Point mutations in a minibinder against a Pseudomonadota thioesterase domain

The binder covers a surface made mostly of β-strands, where hydrophobic side chains lie among serines, threonines and charged residues. This surface belongs to a thioesterase domain-containing protein from Pseudomonadota, and the sequence used may be just one domain of that protein.

Target sequence: MSKDFEQISIKPGFMKHNGGVLFRSISETEYEFKSIVNENHLNAAGITHGGYLSALVDAGAGTAAHRAAENAPCVTISLDLKFIGTTKVGDEIIGFTKIQKKTNTLVFLICHLQCKNKIIATASGVWKILKIKPSDLGPGG

The starting minibinder, 86 residues long: MTKQEKLEKKIEEVENLFAKKVGSPKSSVVEYFRLMGGTKEGIEDLKLIIKFKIEQLPHQKKVSGGNDEDFKKLEKLYKELLEDLS

Structure prediction before any mutation:
Amino acid sequence: MSKDFEQISIKPGFMKHNGGVLFRSISETEYEFKSIVNENHLNAAGITHGGYLSALVDAGAGTAAHRAAENAPCVTISLDLKFIGTTKVGDEIIGFTKIQKKTNTLVFLICHLQCKNKIIATASGVWKILKIKPSDLGPGG
Amino acid sequence: MTKQEKLEKKIEEVENLFAKKVGSPKSSVVEYFRLMGGTKEGIEDLKLIIKFKIEQLPHQKKVSGGNDEDFKKLEKLYKELLEDLS
Repeated sequence: MSKDFEQISIKPGFMKHNGGVLFRSISETEYEFKSIVNENHLNAAGITHGGYLSALVDAGAGTAAHRAAENAPCVTISLDLKFIGTTKVGDEIIGFTKIQKKTNTLVFLICHLQCKNKIIATASGVWKILKIKPSDLGPGG
Repeated sequence: MTKQEKLEKKIEEVENLFAKKVGSPKSSVVEYFRLMGGTKEGIEDLKLIIKFKIEQLPHQKKVSGGNDEDFKKLEKLYKELLEDLS
């Protein structure tokens, strides 16, 4: 059973423009993602921008919500973040996501970011699972 | 104001206070209520979201360095929202 990282956030948009994200499933409730900080991720003080960290968590934890929802499309309802530590160019950020609860309509999770074995951010969030109408219900649908 | 408009305003106020005391960006919970708050599914979802927020308050207090008074107030306000949605 492979636990190799895969590239996510490869569709055109903000996260692809910012270098994408590496992602892997550890178990049904545990997921990881990672990114390496580059110059495009920095704020004016030369450290990693909080906006980038927020987007990174949304992409990585959001993919975990998607996987936990059996690959149904999901949208973010709430993502509560606290920034604790700083990172700079060349640092590797690893995200750890735990699914806390899944219902028919929602995924609840916690996530934290680490760099060099220190927590640099923590998050909790809720994703809405979107309904997909079966195409085999016929033309009335 | 309508009942739905009163609930929307209260959700926004509690979510703003939460974001301020935790140091977190604002969530999309108010926007979700605007879209879904008129439906049974949306109300049931909001109840679960609020319950989860209450469950996370001890963690949010710890990581934010917040004081007991602020987080007891947040807990009270979220519980009132949950009652208002019930």

Every structure described here, like every gain or loss, is a computational estimate rather than a measurement.

In the starting model, the binder lays its third helix across the target's strands, making contacts from Glu41 to Val63 of that helix. Its first two helices, a short strand and a loop supply the rest of the interface. Each mutant carries a single mutation in the binder and is compared with the working design, meaning the best design up to that point.

1. Phe18 to Leu, in the first helix, improves the modelled interface. The phenylalanine rests against target Asp80, whereas the smaller leucine hardly reaches it. Contacts also shift elsewhere: binder Pro25 settles on target Leu81, and binder Leu48 on target Phe108. In exchange, binder Ser24 loses its hydrogen bond to the backbone of target Leu81, while binder Ser27 and Ile49 come away from target Ser78 and Ile77, respectively. The benefit may lie in this reseating of the binder, since the leucine itself adds no contact. Leu18 enters the working design.

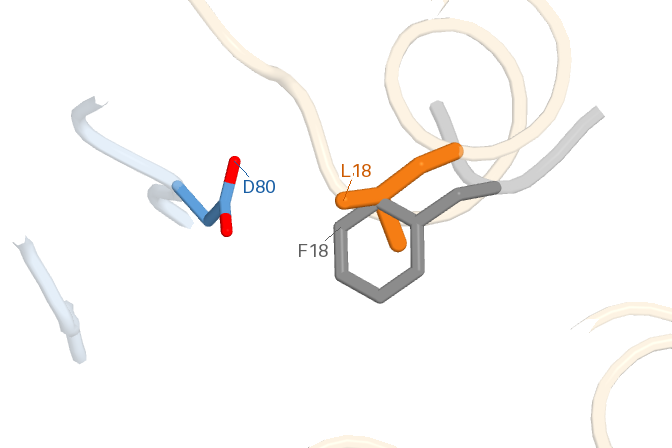
Binder Phe18 to Leu beside target Asp80, with the old side chain in gray, the new one in orange and the target in blue. Here and below, any dashes link polar atoms that lie close in one sampled model; only those that persist from model to model count as bonds in the text.

2. Asp45 to Leu, in the third helix, is predicted to be severely damaging. The aspartate hydrogen-bonds to target Thr105, lies against target Leu106 and forms a salt bridge with target Lys128. Leucine has a similar branched shape but can make neither polar interaction, and the mutant cannot be placed reliably on the target. The carboxylate probably anchors this end of the helix, and Asp45 stays.

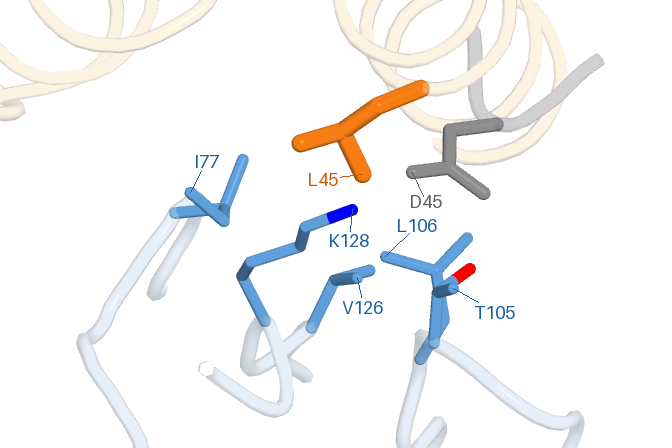
Binder Asp45 to Leu, with target Thr105, Leu106 and Lys128 among the surrounding residues.

3. Lys53 to Tyr is expected to reduce affinity sharply. From the middle of the third helix, the lysine donates a hydrogen bond to target Ser78 and pairs with the charge of target Asp80. With tyrosine there, no convincing binding mode emerges. A rigid, neutral ring seems a poor substitute for a flexible chain that delivers a positive charge to this polar spot, and the lysine is kept.

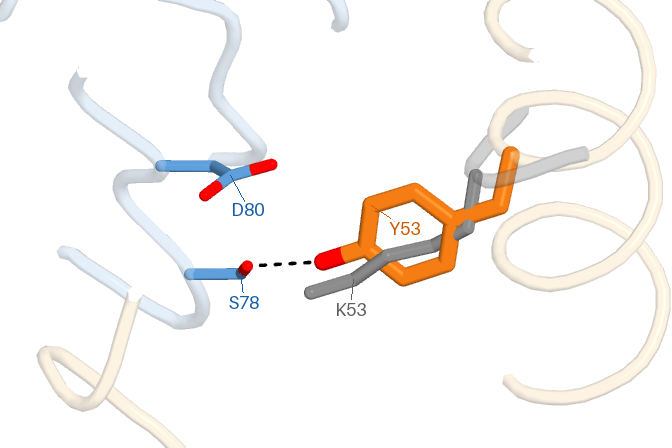
Binder Lys53 to Tyr, shown with target Ser78 and Asp80.

4. With Val29 to Gln, in the second helix, the modelled interface deteriorates badly. The valine only grazes target Ile77 and Ser78, yet the mutant has no well-defined position on the target. Direct contacts do not explain a loss this large. The valine may support the binder's own packing in a way that a longer, polar side chain cannot. The mutation is dropped.

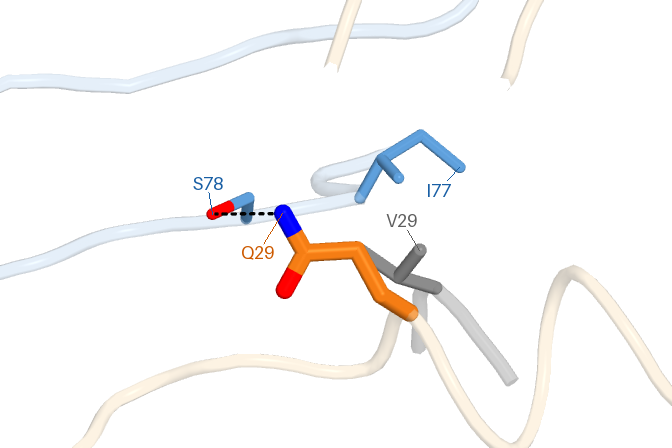
Binder Val29 to Gln near target Ile77 and Ser78.

5. Glu41 to His is predicted to be strongly damaging. Early in the third helix, the glutamate leans on target Thr105 and joins binder Asp45 in salt-bridging target Lys128. Histidine, which is largely uncharged at neutral pH, keeps no persistent contact with the target, and binder Leu48 also slips off target Phe108. The charge pair may therefore help seat the helix beyond its immediate neighborhood. Glu41 remains.

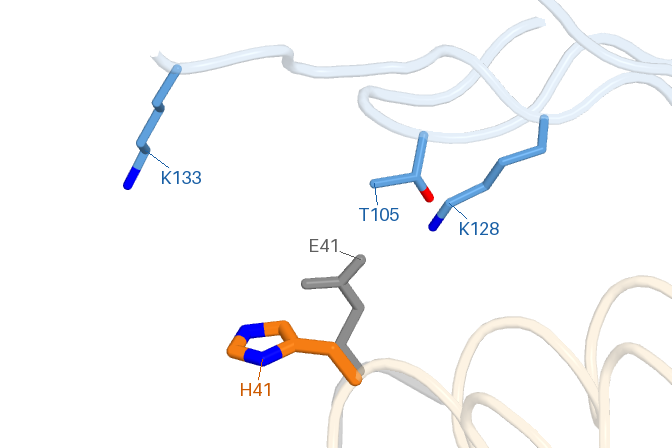
Binder Glu41 to His, with target Thr105, Lys128 and Lys133.

6. Val63 to Leu, toward the far end of the third helix, is expected to reduce affinity. Both side chains sit against target Thr122, so the contacts offer no clear reason. Leucine's extra length finds no new partner and may be harder to accommodate than the compact valine, which the working design retains.

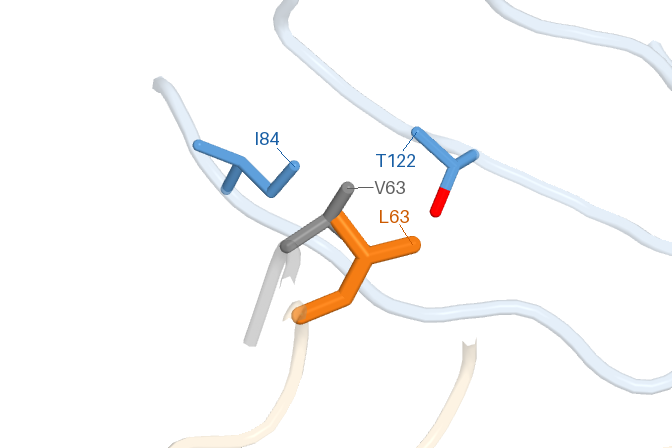
Binder Val63 to Leu alongside target Ile84 and Thr122.

7. Gln56 to Phe makes the modelled interface deteriorate markedly. The glutamine, on the third helix, lies against target Ser124. Phenylalanine preserves that contact and also reaches target Ile110, so the contacts alone would suggest a gain. Perhaps the ring crowds the helix or covers polar groups without offering them a hydrogen bond. An added hydrophobic contact need not improve the overall fit, and Gln56 stays.

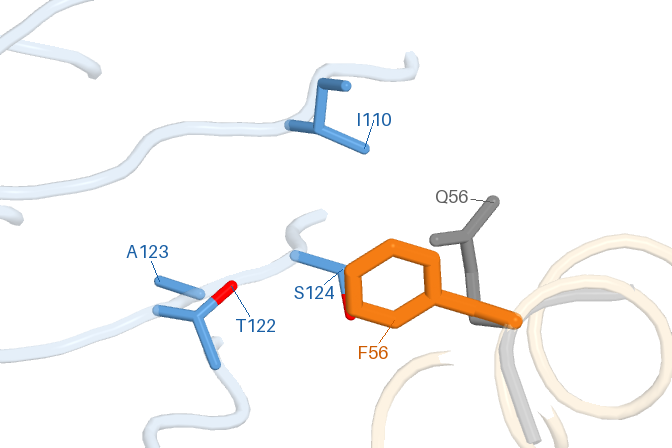
Binder Gln56 to Phe, with target Ile110, Thr122, Ala123 and Ser124.

8. Leu48 to Lys is predicted to be damaging. In the working design, this third-helix leucine meets a hydrophobic patch formed by target Leu106 and Phe108. Lysine still touches the former, presumably through its methylene groups, but loses the aromatic ring. Poorer packing and a charge near nonpolar surface are the likely costs, and the mutation is set aside.

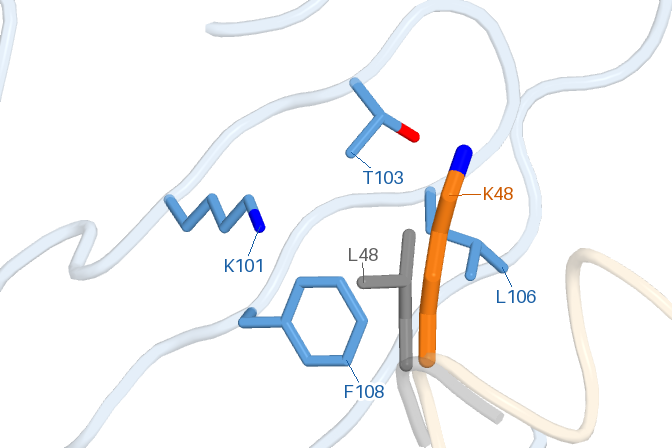
Binder Leu48 to Lys, shown with target Lys101, Thr103, Leu106 and Phe108.

9. Tyr32 to Glu is expected to reduce affinity greatly. The tyrosine extends from the second helix to lie against target Ile77 and Lys128, and it hydrogen-bonds to that lysine. Glutamate could in principle pair with the same lysine, but the mutant yields no trustworthy bound arrangement. Loss of the ring's packing probably matters, and another acid near binder Glu41 and Asp45 may add repulsion. Tyr32 is retained.

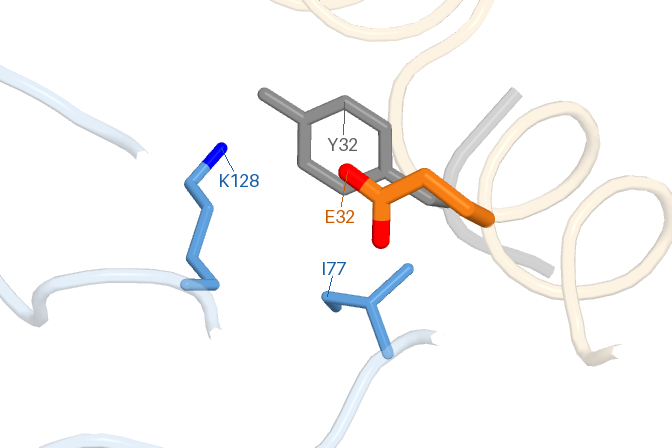
Binder Tyr32 to Glu beside target Ile77 and Lys128.

10. For Leu48 to Phe, the modelled interface deteriorates severely. Leucine fits against target Leu106 and Phe108, whereas phenylalanine leaves the placement of the whole binder uncertain. Hydrophobic character alone is apparently insufficient here, and the larger, flat ring may not fit between the helix and the target's strands. The working design keeps its leucine.

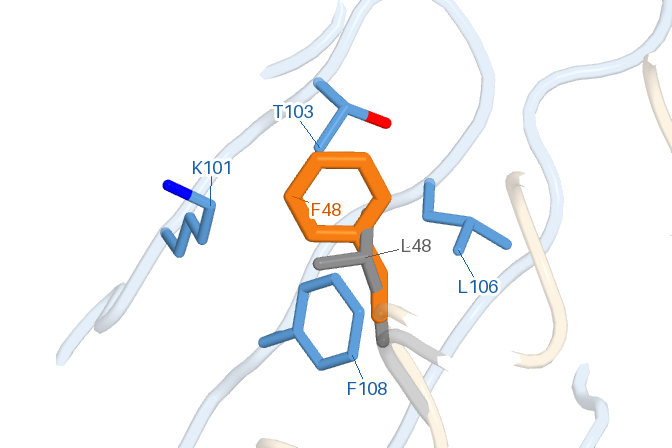
Binder Leu48 to Phe among target Lys101, Thr103, Leu106 and Phe108.

11. Lys53 to Met is predicted to be highly damaging. Methionine resembles lysine's flexible stem but lacks the amino group, so the hydrogen bond to target Ser78 and the salt bridge to target Asp80 give way to glancing contact. Binder Ser28 gains a hydrogen bond to the backbone of target Ile77, and binder Ile49 regains its packing on that residue, but these do not compensate. Taken with the tyrosine mutant, this points to the charged tip as the important feature. Lys53 stays.

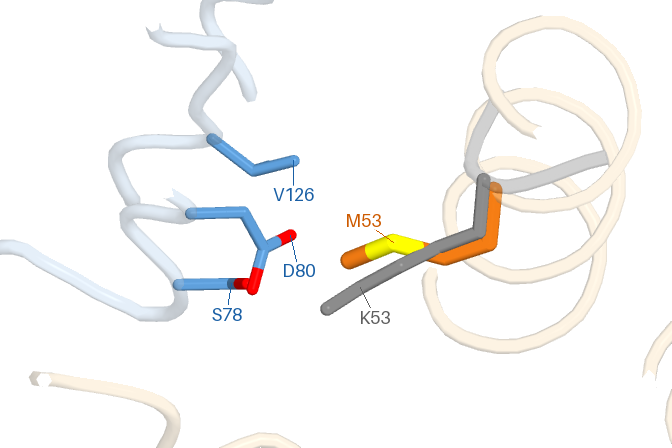
Binder Lys53 to Met, with target Ser78, Asp80 and Val126.

12. Tyr32 to Phe is expected to reduce affinity. The ring still lies against target Ile77 and Lys128, but removing the hydroxyl removes the hydrogen bond to the lysine. The penalty is milder than with glutamate, which suggests that the ring and the hydroxyl each contribute. Tyrosine offers both and remains in place.

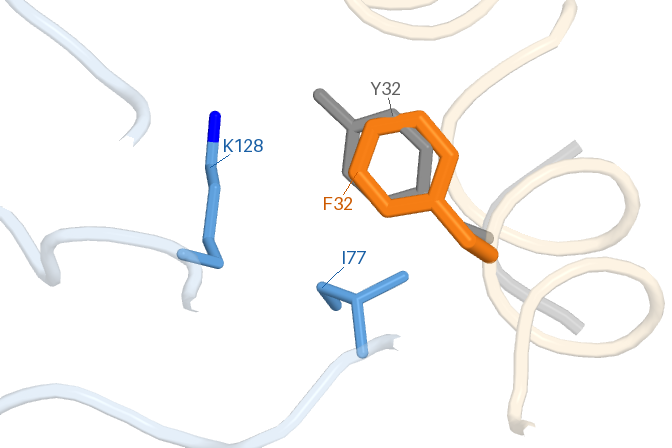
Binder Tyr32 to Phe, shown with target Ile77 and Lys128.

13. Ile49 to Val causes a large deterioration of the modelled interface. The isoleucine, on the third helix, spans target Leu106 and Val126, while valine reaches only the latter. Although the side chain is just one carbon smaller, it may leave a gap in the hydrophobic center of the interface. The mutation is not carried forward.

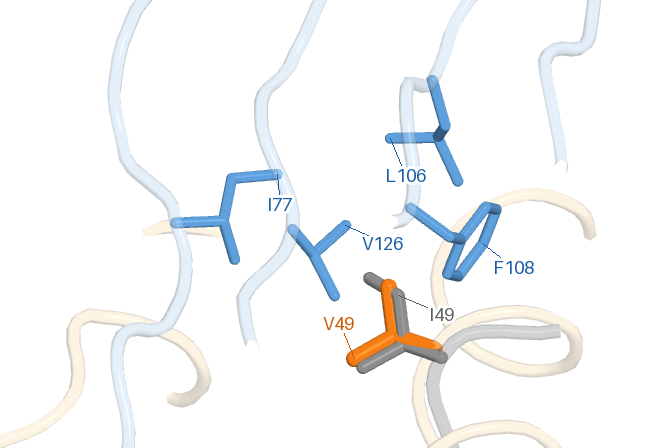
Binder Ile49 to Val among target Ile77, Leu106, Phe108 and Val126.

14. Pro25 to Thr, in the binder's short strand, is predicted to be advantageous. Proline touches target Ser54 and Leu81, whereas threonine lies against target Asp80. Next door, binder Ser24 gains a main-chain hydrogen bond with target Leu81 and now packs against both that residue and target Phe83. Proline restricts the backbone and has no amide hydrogen, while threonine is well suited to β-structure, so the mutation plausibly lets the binder's strand pair better with the target's. Thr25 joins Leu18 in the working design.

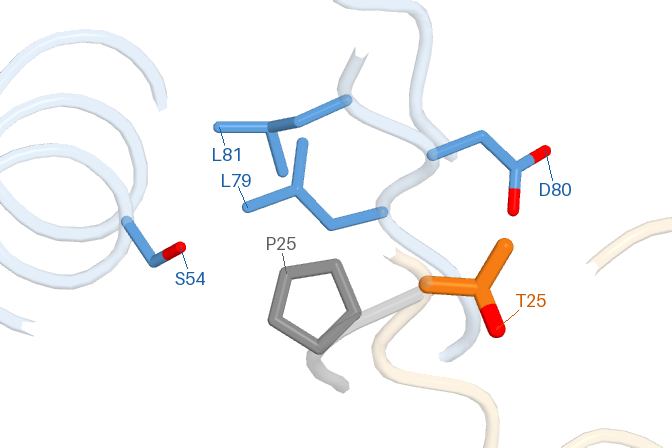
Binder Pro25 to Thr, with target Ser54, Leu79, Asp80 and Leu81.

15. Gln60 to Tyr, in the third helix, is expected to enhance affinity. The glutamine hydrogen-bonds to target Ser124. Tyrosine preserves that interaction, adds hydrogen bonds to the backbone of target Asp80 and Ser124, and rests against target Asp80 and Lys82. Elsewhere, binder Val22 comes into contact with target Asp80 and Leu81, while binder Ser64 leaves target Lys82. The gain probably comes from a ring that fills space while carrying a hydroxyl to the target's main chain. Tyr60 is adopted.

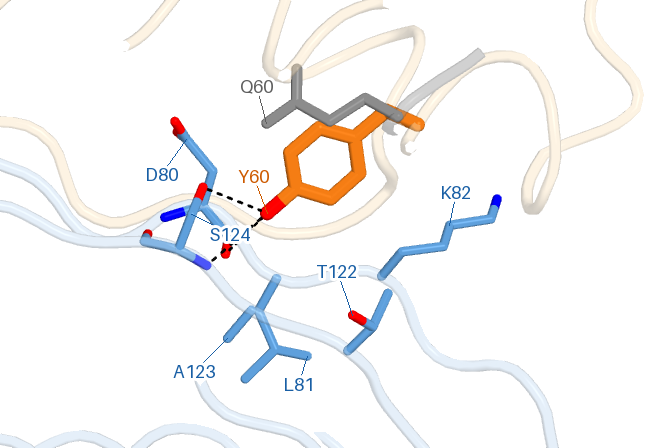
Binder Gln60 to Tyr, with target residues including Asp80, Lys82 and Ser124.

16. Leu48 to Ile is predicted to be very damaging. In the current working design the leucine contacts target Phe108, and isoleucine does the same, so the contacts leave the result unexplained. Moving the branch closer to the backbone may disturb the helix or its fit against the target. Since lysine and phenylalanine also fare worse, this position seems sensitive to shape as well as polarity, and Leu48 is kept.

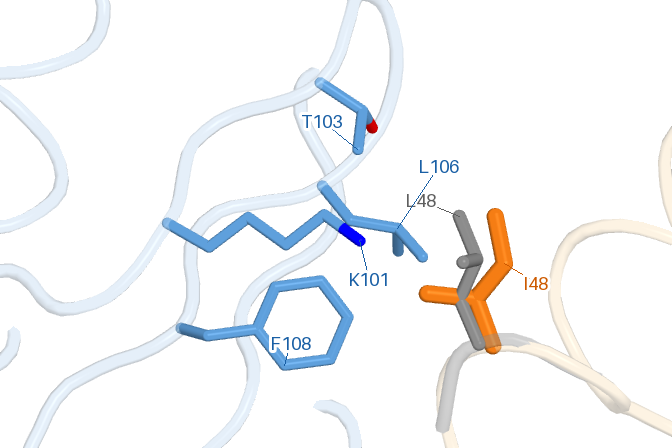
Binder Leu48 to Ile near target Lys101, Thr103, Leu106 and Phe108.

The best design overall combines Phe18 to Leu, Pro25 to Thr and Gln60 to Tyr. Its modelled interface is greatly improved over the starting one and is predicted with confidence.

Final sequence: MTKQEKLEKKIEEVENLLAKKVGSTKSSVVEYFRLMGGTKEGIEDLKLIIKFKIEQLPHYKKVSGGNDEDFKKLEKLYKELLEDLS

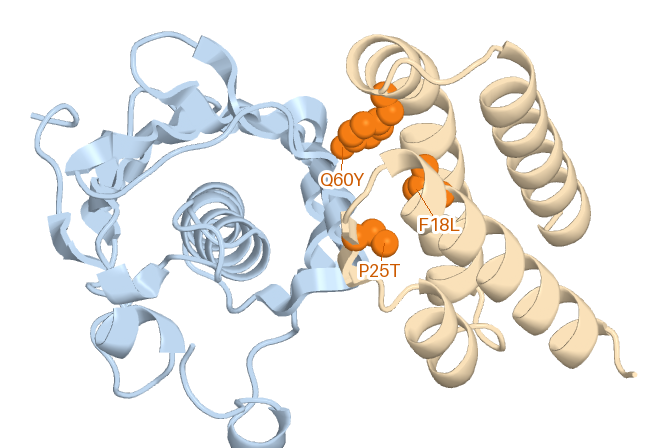
The whole final complex, with the target in pale blue, the binder in pale orange and the side chains that differ from the start as orange spheres.

Against this target, the predictions favor a helix with a closely fitted hydrophobic center and polar anchors on either side. At the center, binder Leu48 and Ile49 cover target Leu106, Phe108 and Val126, together with binder Phe52, whose contribution is untested. On one side, the binder's acidic Glu41 and Asp45 and its Tyr32, with both ring and hydroxyl, engage target Lys128. On the other, binder Lys53 brings a positive charge to target Ser78 and Asp80, and binder Tyr60 combines packing with hydrogen bonds to the target's backbone.

The models also favor a short binder strand that pairs with the target's main chain, with threonine preferred over proline at position 25. In the final complex, binder Ser24, Lys26 and Ser28 make backbone hydrogen bonds with target Leu81, Leu79 and Ile77, respectively, and binder Lys26 forms a salt bridge with target Asp58. For less evident reasons, the binder does better with Leu18, Val29, Gln56 and Val63 than with the one alternative examined at each position.

The changes to avoid, according to these predictions, are removing the binder's charges at positions 41, 45 and 53, giving up the ring or hydroxyl at 32, shortening the side chain at 49, and placing phenylalanine at 48 or 56. At the hydrophobic center, even exchanging leucine for its isomer is expected to reduce affinity substantially.